The target is a helix-turn-helix domain-containing protein from Paenibacillus, possibly a single domain of it: MYLCNVAIRHCLSPAILNKGGVHLPQSASNRILFGELINQRRNELDLKLKHIAKFCGVSTNFISLVERGLKSPRDEVISKLAEILELDENSLFEMLDKIPPSINSVINEHDGFRELLGELSKKVKDEKLRNQLYVEVYDVYVDFLKRNNLE

The starting design is an 80-residue minibinder: NSEEVKFLYTLAAVFQDGAQSPNPEERRLFRRLIRILIRFLRQTLEGGGAASAEDAEAMELLAQYLEELLAELEAEDQQQ

Predicted complex (target, then binder):
């Protein structure tokens, strides 16, 4: 019964949402775009939800919710998704405004680097801005390695 | 995944973020919108109004998710 499509669109329309000053939050946009990429890539590789779920150690419902933009997976799941879907791990973390594990590894292995980042972050208390700072510093490091053939 | 189901999931994504807003009036509004969406999903599923079995499964998953989400959020409010 498709009867209530018009009523639902009226009650839940953008005009009603804008009445409260609401727009699509960046976090919801990020999850939706992430999920669309995951879904598109899974279909390109002709993989089923159950194969992804088993590989990631989660339920098929969880993968479906991730693909549909309702859930943001935890770091371990993001890394496993990158592996089975043959996507760049750092790019997936960045889509969700998260620090990639490779950046955390470098920070933890180098006391001087960790101290520098800590000093640079003293003025930035907002977690989201701090995470962005860490990603930007890592990008400079990666570019440096590339320019010097140290990859 | 029909365009209609995709639209319902997009609404749910927006509503769940608003339902956790630091603004109490915004939280109340979006939690009410979630209840309306759940009612629509449940009525559609009961009436056989889904366009396909795949759509029905997607709508069932969404309804279950939203019901669990509301229960969790309301339990958190009672603790605080």
């Amino acid at each position: 019964m498709y009867l209530c499509n018009v009523a639902i669109r009226h009650c839940l329309s953008p005009a009603i949402l804008n009445k409260g000053g609401v727009h699509l939050p960046q976090s919801a946009s990020n999850r939706i775009l992430f999920g669309e990429l995951i879904n598109q890539r899974r279909n390109e590789l002709d993989l089923k939800l159950k194969h992804i779920a088993k590989f990631c150690g989660v339920s098929t419902n969880f993968i479906s919710l991730v693909e549909r933009g309702l859930k943001s997976p935890r770091d371990e799941v993001i890394s496993k998704l990158a592996e089975i879907l043959e996507l760049d791990e750092n790019s997936l973390f960045e889509m969700l405004d998260k620090i990639p594990p490779s950046i955390n590894s470098v920070i933890n292995e180098h006391d001087g680097f960790r101290e520098l980042l800590g000093e640079l972050s003293k003025k930035v208390k907002d977690e989201k801005l701090r995470n962005q700072l860490y990603v930007e510093v890592y990008d400079v490091y990666v570019d440096f390695l590339k320019r010097n053939n140290l990859e | 995944n029909s365009e209609e189901v995709k639209f319902l999931y997009t609404l749910a994504a927006v509503f769940q973020d608003g339902a956790q807003s630091p603004n109490p009036e915004e939280r109340r509004l979006f939690r009410r919108l979630i209840r309306i969406l759940i009612r629509f999903l449940r009525q559609t599923l009961e009436g056989g109004g889904a366009a396909s079995a795949e759509d029905a499964e997607a709508m069932e998953l969404l309804a279950q998710y939203l019901e669990e989400l509301l229960a969790e959020l309301e339990a958190e409010d009672q603790q605080q």

The site combines hydrophobic target residues, including Ile8, Leu12, Leu65 and Leu70, with polar ones, including Ser27, Arg31 and Arg68. The binder's first helix makes most of the starting contacts, while its second helix meets target Ile8 and its third lies against target Leu65 and Leu70. All structures and effects on binding are computed rather than measured, and each outcome reflects how a structure prediction model judges the interface.

## Round 1

Phe15→Leu and Phe40→Tyr together improve predicted binding. Binder position 15, in helix 1, gives up its contact with target Leu12. In helix 2, the new tyrosine keeps the contact with target Ile8 and also reaches target Asn5, a polar neighbour that may suit its hydroxyl. Neither substitution is tested alone, and both are carried forward.

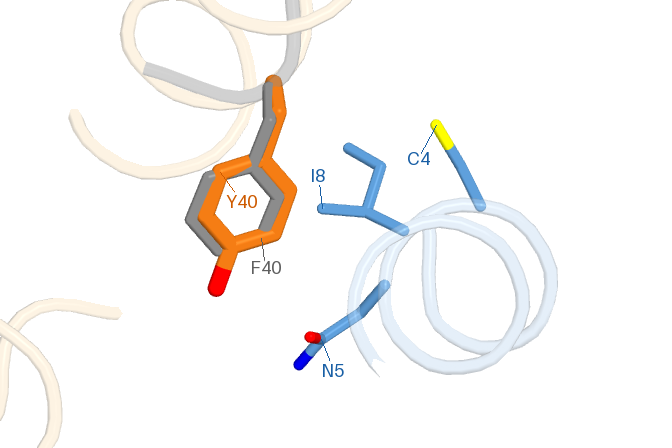
Phe40→Tyr, with the old side chain in gray, the new one in orange and target Cys4, Asn5 and Ile8 in blue. The close-ups each come from a single predicted structure, whose polar contacts are dashed; the discussion ignores those that don't recur across predictions.

## Round 2

With Glu4→Tyr, Asp17→Glu, Ile36→Val and Leu61→Ile, the variant is predicted to bind worse than the best design so far. Binder Glu17 keeps the salt bridge to target Arg31 and rests on target Pro25, but loses the hydrogen bond to target Ser27, perhaps because its carboxylate extends too far. The smaller binder Val36 only grazes target Ile8. Either loss could contribute, and all four substitutions are dropped.

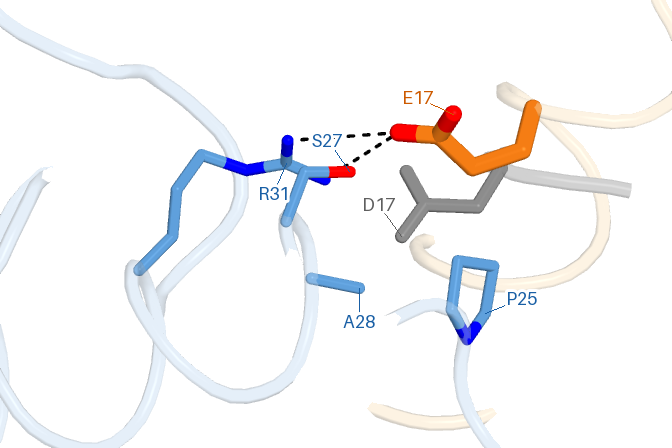
Asp17→Glu beside target Pro25, Ser27, Ala28 and Arg31.

## Round 3

The modelled interaction gets weaker with Glu4→Ser and Gln16→Met. Binder position 4 has no stable contact in either form. Binder Gln16 hydrogen-bonds to the backbone of target Leu70, whereas methionine can only lie against that residue, so the missing bond is the likelier cause. Neither substitution is kept.

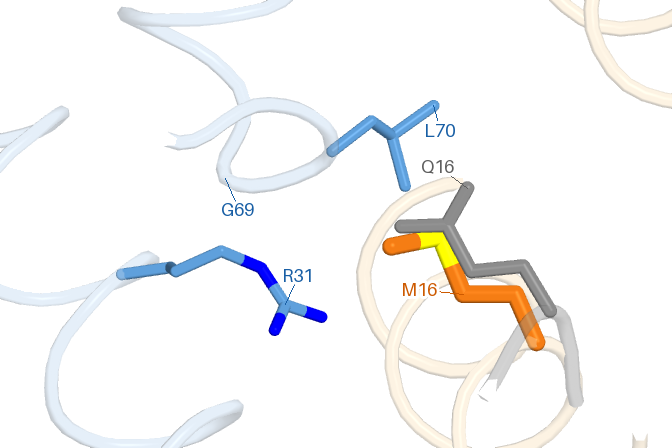
Gln16→Met with target Arg31, Gly69 and Leu70.

## Round 4

Phe7→Thr leaves predicted binding about the same. The phenylalanine, in helix 1, has no lasting target contact at this stage, and the threonine only brushes target Leu12 in a shifted pose. The binder retains Phe7.

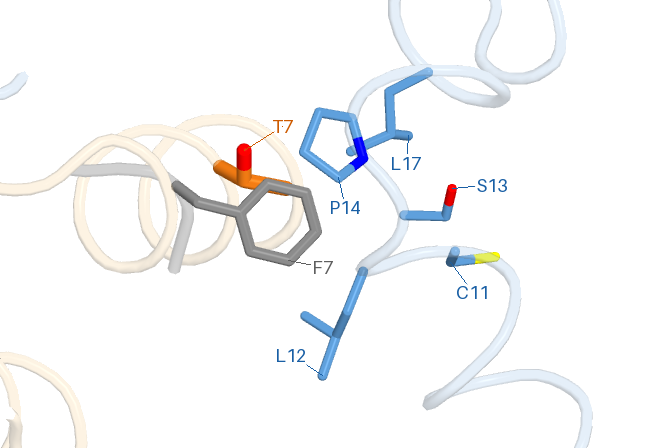
Phe7→Thr near target Cys11, Leu12, Ser13, Pro14 and Leu17.

## Round 5

Phe7→Leu, Leu11→Met, Ile36→Glu and Leu61→Glu make little difference to predicted binding. The binder repositions, and its Leu7 and Met11 both reach target Ile8. Meanwhile, the glutamates lose the hydrophobic contacts that binder Ile36 makes with target Ile8 and binder Leu61 with target Leu65. Gains and losses may cancel, and the set is not adopted.

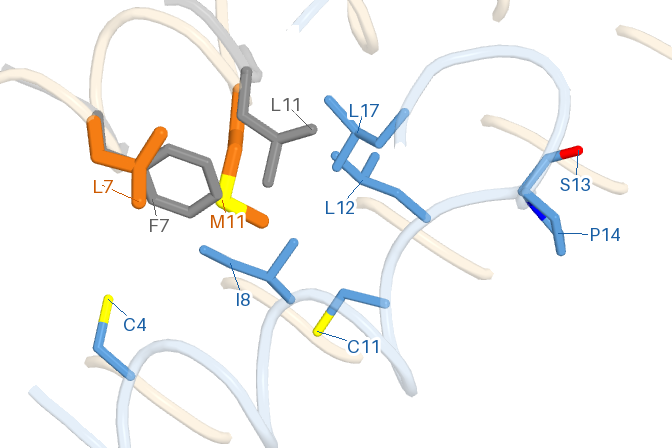
Leu11→Met and Phe7→Leu with target residues including Cys4, Ile8, Cys11 and Leu12.

## Round 6

Tyr9→Leu with Tyr40→Met makes the design far less likely to bind, by the model. In the best design so far, binder Tyr9 lies against target Arg68 and Leu70, and binder Tyr40 against target Asn5 and Ile8. Removing both rings may cost too much packing surface, but the variant cannot be placed reliably, so its contacts are unknown. Both tyrosines stay.

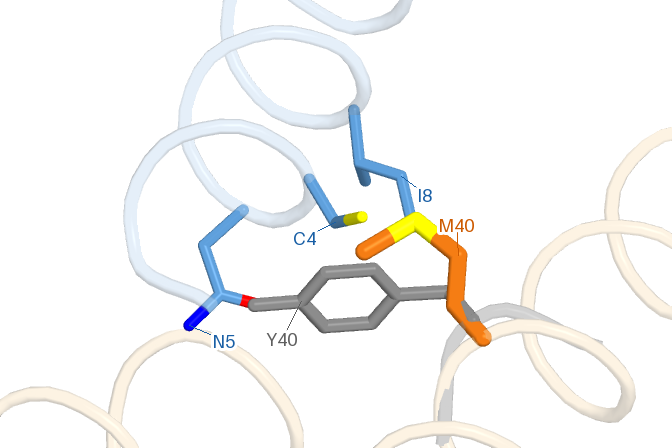
Tyr40→Met alongside target Cys4, Asn5 and Ile8.

## Round 7

With Gly18→Tyr alone, predicted binding is stronger. The glycine, in helix 1, has no stable contact. Tyrosine packs against target Val22, His23 and Pro25 and hydrogen-bonds to the backbone of target His23. The pose adjusts, and binder Phe30 also meets target Val22. This target loop appears to suit a side chain that offers both a flat ring and a hydroxyl. The substitution is carried forward.

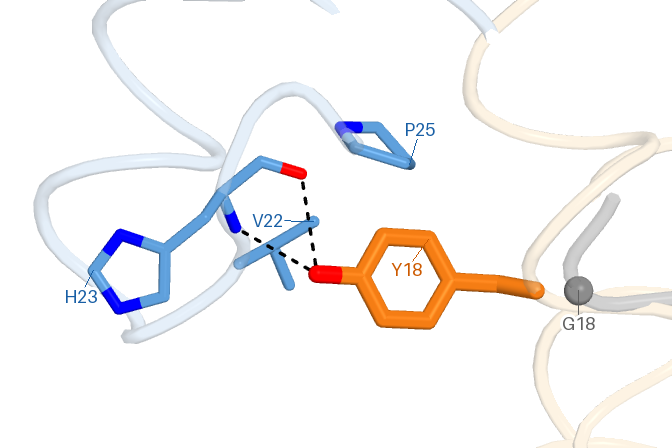
Gly18→Tyr with target Val22, His23 and Pro25.

## Round 8

Tyr9→Gln, Gln16→Ser, Phe30→Ala and Leu62→Ala sharply reduce predicted binding. They remove the rings that cover target Arg68, Leu70 and Val22, and shorten the side chain that bonds to the backbone of target Leu70. No dependable pose emerges, so the losses cannot be weighed separately. The variant is discarded.

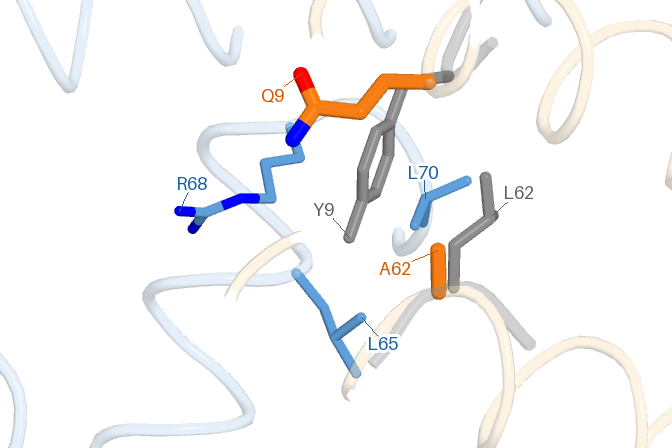
Tyr9→Gln and Leu62→Ala near target Leu65, Arg68 and Leu70.

## Round 9

A design carrying Asn1→Asp, Tyr9→Phe, Leu33→Ser and Tyr65→His is predicted to bind better. At the binder's N-terminus, a hydrogen bond to target Arg68 becomes a salt bridge. Binder Phe9 still covers target Arg68 and Leu70, suggesting that the hydroxyl is dispensable. In helix 3, binder His65 keeps the packing with target Leu65, Leu70 and Lys71, without tyrosine's backbone hydrogen bond.

Binder position 33 exchanges packing on target Leu12 for a light touch on target Cys11. As the pose shifts, binder Ala12 gains target Leu70 and binder Lys6 loses its salt bridge to target Glu36. The new charge pair may help, but its share is not isolated. All four substitutions are carried forward.

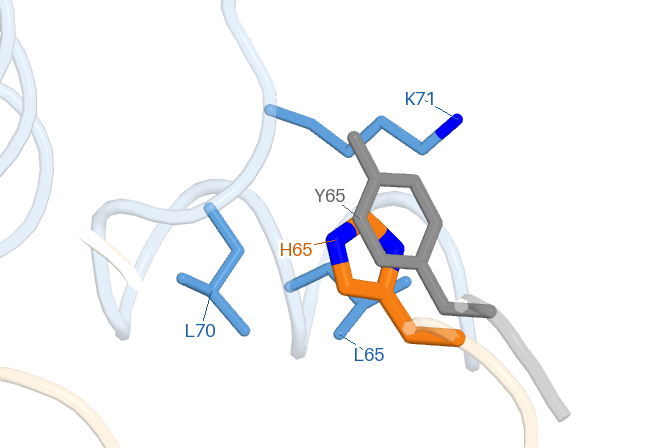
Tyr65→His beside target Leu65, Leu70 and Lys71.

## Round 10

Predicted binding is essentially unchanged by Arg32→Gln and Gln64→Glu. Neither binder position engages the target before or after, which fits the outcome, although the contacts of binder Ala12 with target Leu70 and binder Asp17 with target Pro25 lapse. Neither substitution is retained.

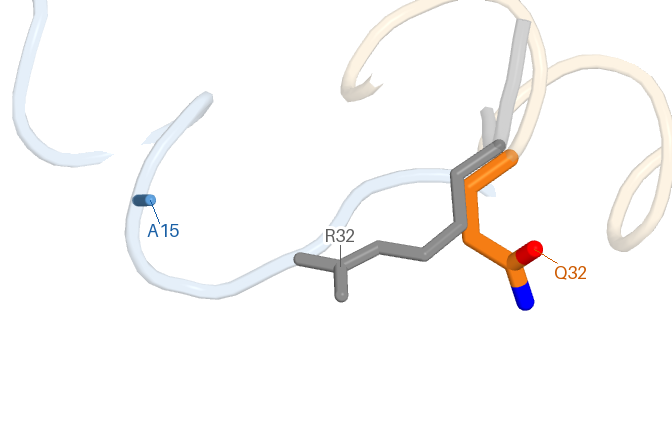
Arg32→Gln with target Ala15.

## Round 11

Thr10→Ile has no clear effect on predicted binding. The more hydrophobic isoleucine turns a glancing contact between helix 1 and target Ile32 into fuller packing, which apparently adds little. The binder keeps Thr10.

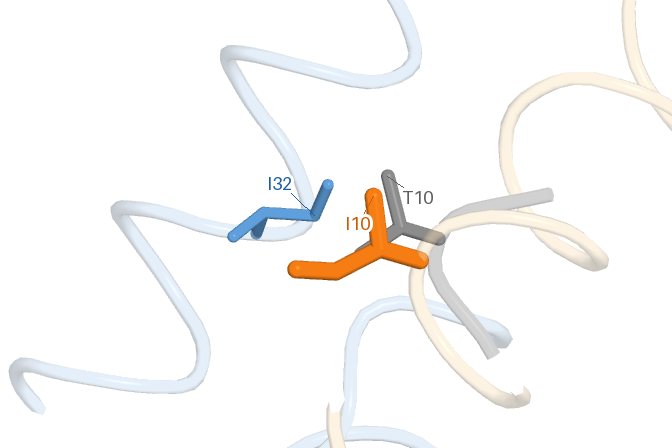
Thr10→Ile next to target Ile32.

## Round 12

After Phe7→Thr and Leu29→Met, the modelled interaction is about as strong as before. Binder Phe7 by now rests on target Cys4 and Ile8, whereas threonine meets target Leu3 and Cys4. Binder position 29 moves from target Ala15 to Ile16. New hydrogen bonds to target His23 and Cys11 bring no evident benefit, and the pair is not kept.

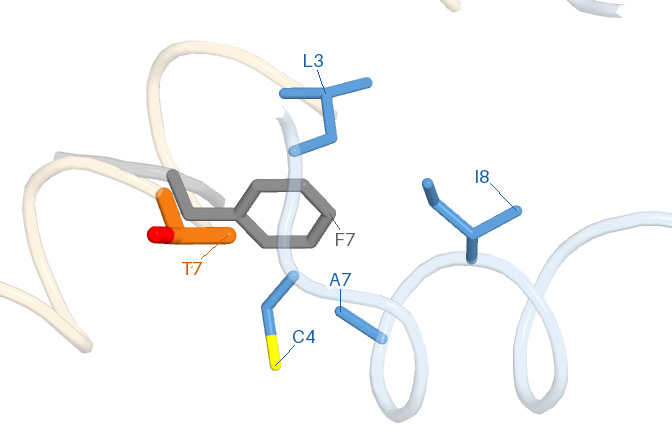
Phe7→Thr among target Leu3, Cys4, Ala7 and Ile8.

## Round 13

Phe30→Leu, Leu37→Ala, Ala58→Tyr and Leu61→Asp make predicted binding much weaker. The variant has no reliable pose and is dropped. Aspartate puts a charge where binder Leu61 meets target Asn61 and Leu65, although glutamate there is tolerated in round 5. Tyrosine at binder position 58 may crowd target Arg68. Binder Phe30 and Leu37 have no stable target contact at this point, but might support the binder's own fold.

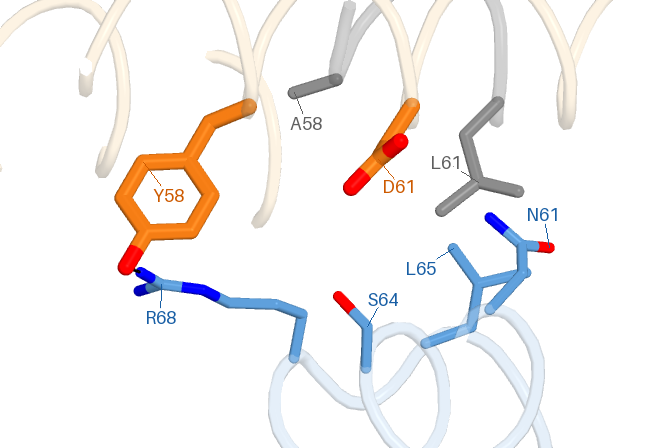
Leu61→Asp and Ala58→Tyr with target Asn61, Ser64, Leu65 and Arg68.

## Round 14

With Gln16→Trp and Ile36→His, the design is predicted to bind far worse. Tryptophan lies against target Arg31 and Leu70 but lacks glutamine's hydrogen bond to the target backbone. Binder His36 firms up a marginal contact with target Cys11. As in round 3, packing seems a poor replacement for that bond, though the histidine may also contribute. Both substitutions are rejected.

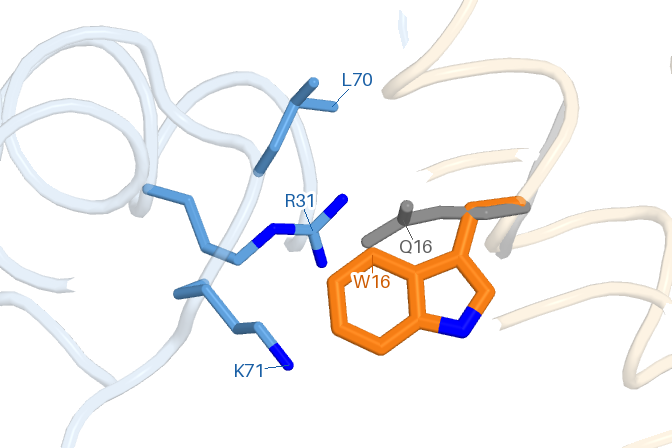
Gln16→Trp beside target Arg31, Leu70 and Lys71.

## Round 15

Asp1→Phe, Phe9→Asp, Asp17→Trp and His65→Ile greatly weaken the modelled interaction. They remove the acidic partners of target Arg68 and Arg31, along with two rings that contact target Leu70. Binder Asp17 also hydrogen-bonds to target Ser27 and the backbone of target Ala28, a network tryptophan is unlikely to reproduce. The variant's placement is too uncertain to identify a cause, and nothing is carried forward.

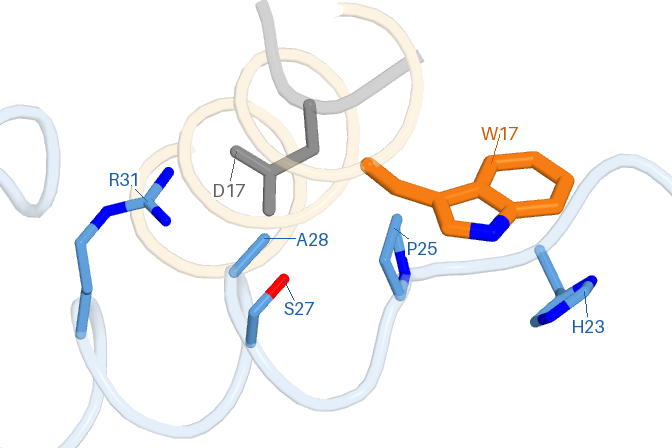
Asp17→Trp, with the variant overlaid on the earlier design's pose, near target His23, Pro25, Ser27, Ala28 and Arg31.

## Round 16

Combining Phe7→Thr and Thr10→Ile leaves predicted binding roughly level. Binder Thr7 keeps only a faint contact with target Ile8, and binder Ile10 this time merely skims target Ile32. Binder Ser33 gains a hydrogen bond to the backbone of target Cys11. Both substituted positions appear tolerant, and the best design so far stands.

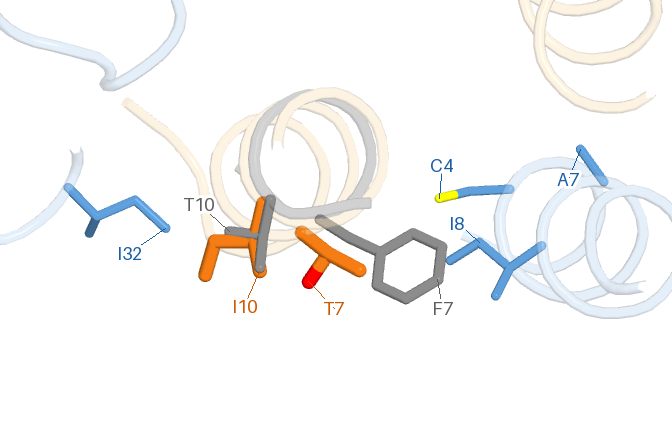
Phe7→Thr and Thr10→Ile with target Cys4, Ala7, Ile8 and Ile32.

## Round 17

Predicted binding is much reduced by Asp1→Glu, Phe7→Leu, Gln16→Asn and Phe30→Tyr. The salt bridge to target Arg68 survives, and binder Tyr30 and Tyr40 gain hydrogen bonds to the target backbone at Ile16 and Cys4, respectively. However, binder Asn16, one methylene shorter than glutamine, loses the bond to target Leu70, and binder Val14 leaves target Pro25. Insufficient reach at position 16 is a plausible but unisolated cause. The set is dropped.

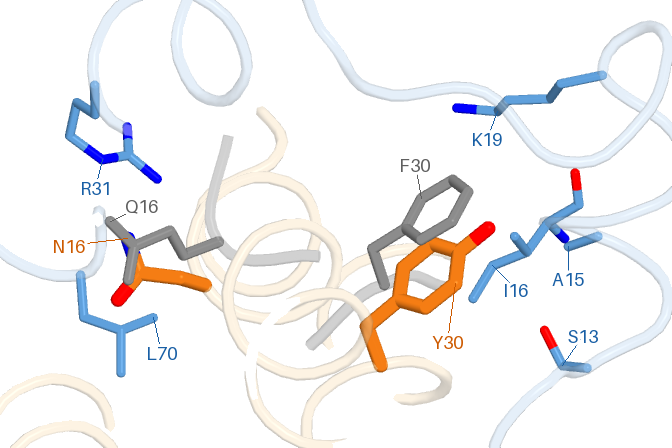
Phe30→Tyr and Gln16→Asn with target residues including Ala15, Ile16, Arg31 and Leu70.

## Round 18

Asp1→Glu, Ala13→Phe, Phe30→Tyr and Arg32→Ile give a design that is much less likely to bind, by the model. Binder Ala13 sits close to target Ala28, Arg31, Ile32, Gly69 and Leu70. Phenylalanine adds packing, but binder Ala12 and Val14 lose contacts and binder Asp17 loses its bond to target Ser27, as if the ring wedges helix 1 away. Binder Glu1 and Tyr30 recur from round 17, so they may also contribute. None of the four is kept.

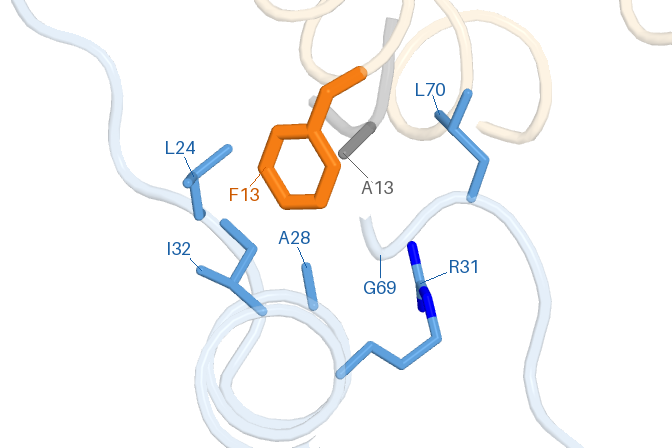
Ala13→Phe among target Leu24, Ala28, Arg31, Ile32, Gly69 and Leu70.

## Round 19

With Thr10→Ile and Leu29→Met, predicted binding stays about the same. Binder Ile10 makes only slight contact with target Leu24 and Ile32, and methionine rests on target Ala15 as leucine does. Extra packing by binder Tyr18 on target Lys19 and binder Tyr40 on target Cys4 yields no clear gain, and the pair is not adopted.

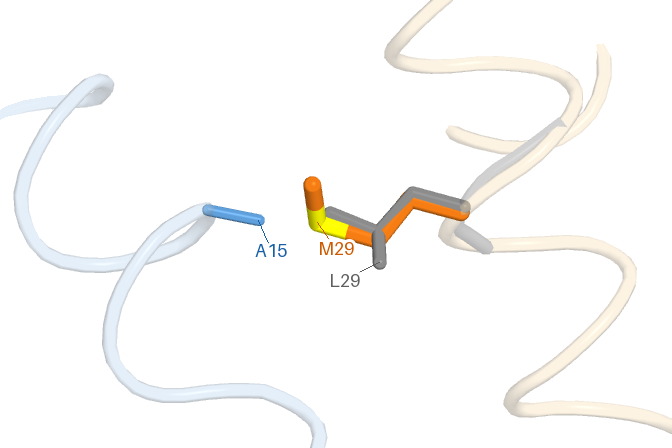
Leu29→Met near target Ala15, with the old binder overlaid on the new pose.

## Final design

The best design overall comes from round 9: DSEEVKFLFTLAAVLQDYAQSPNPEERRLFRRSIRILIRYLRQTLEGGGAASAEDAEAMELLAQHLEELLAELEAEDQQQ

It carries Asn1→Asp, Tyr9→Phe, Phe15→Leu, Gly18→Tyr, Leu33→Ser, Phe40→Tyr and Tyr65→His. It is predicted to bind far better than the starting design, and its interface is modelled with confidence.

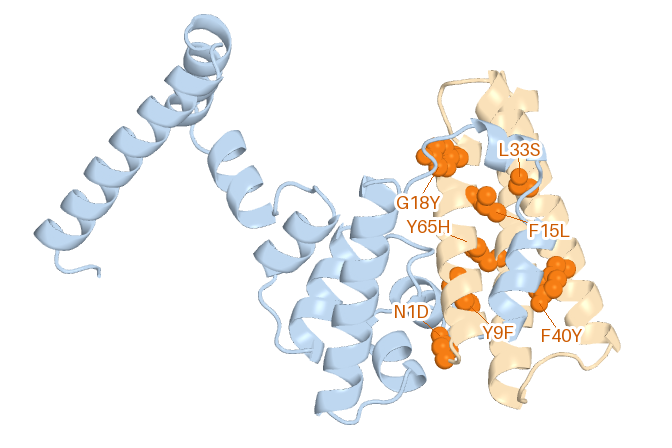
The whole final complex, with the target in pale blue, the binder in pale orange and side chains that differ from the start as orange spheres.

## What the target wants from a binder

The predictions favor an interface carried mainly by binder helix 1. The clearest evidence is for tyrosine at position 18, the only substitution to improve predicted binding alone, which meets the target loop at His23 and Pro25. They also favor binder Gln16 for reaching the backbone of target Leu70, binder Asp17 for target Ser27 and Arg31, and an aromatic ring at binder position 9 over target Arg68 and Leu70. Every variant departing from these three choices is predicted to bind worse, though always with other substitutions present.

Around this core, the favored design pairs binder Asp1 with target Arg68 and sets binder His65 against target Leu65, Leu70 and Lys71. Binder Phe7, Leu29 and Leu61 add packing but appear more replaceable, and extra hydrophobic surface at binder position 10 brings no predicted gain.

On the binder, the predictions argue against bulk at position 13, non-aromatic residues at position 9, and changes to the length or polarity of Gln16 and Asp17, even where the replacement adds packing.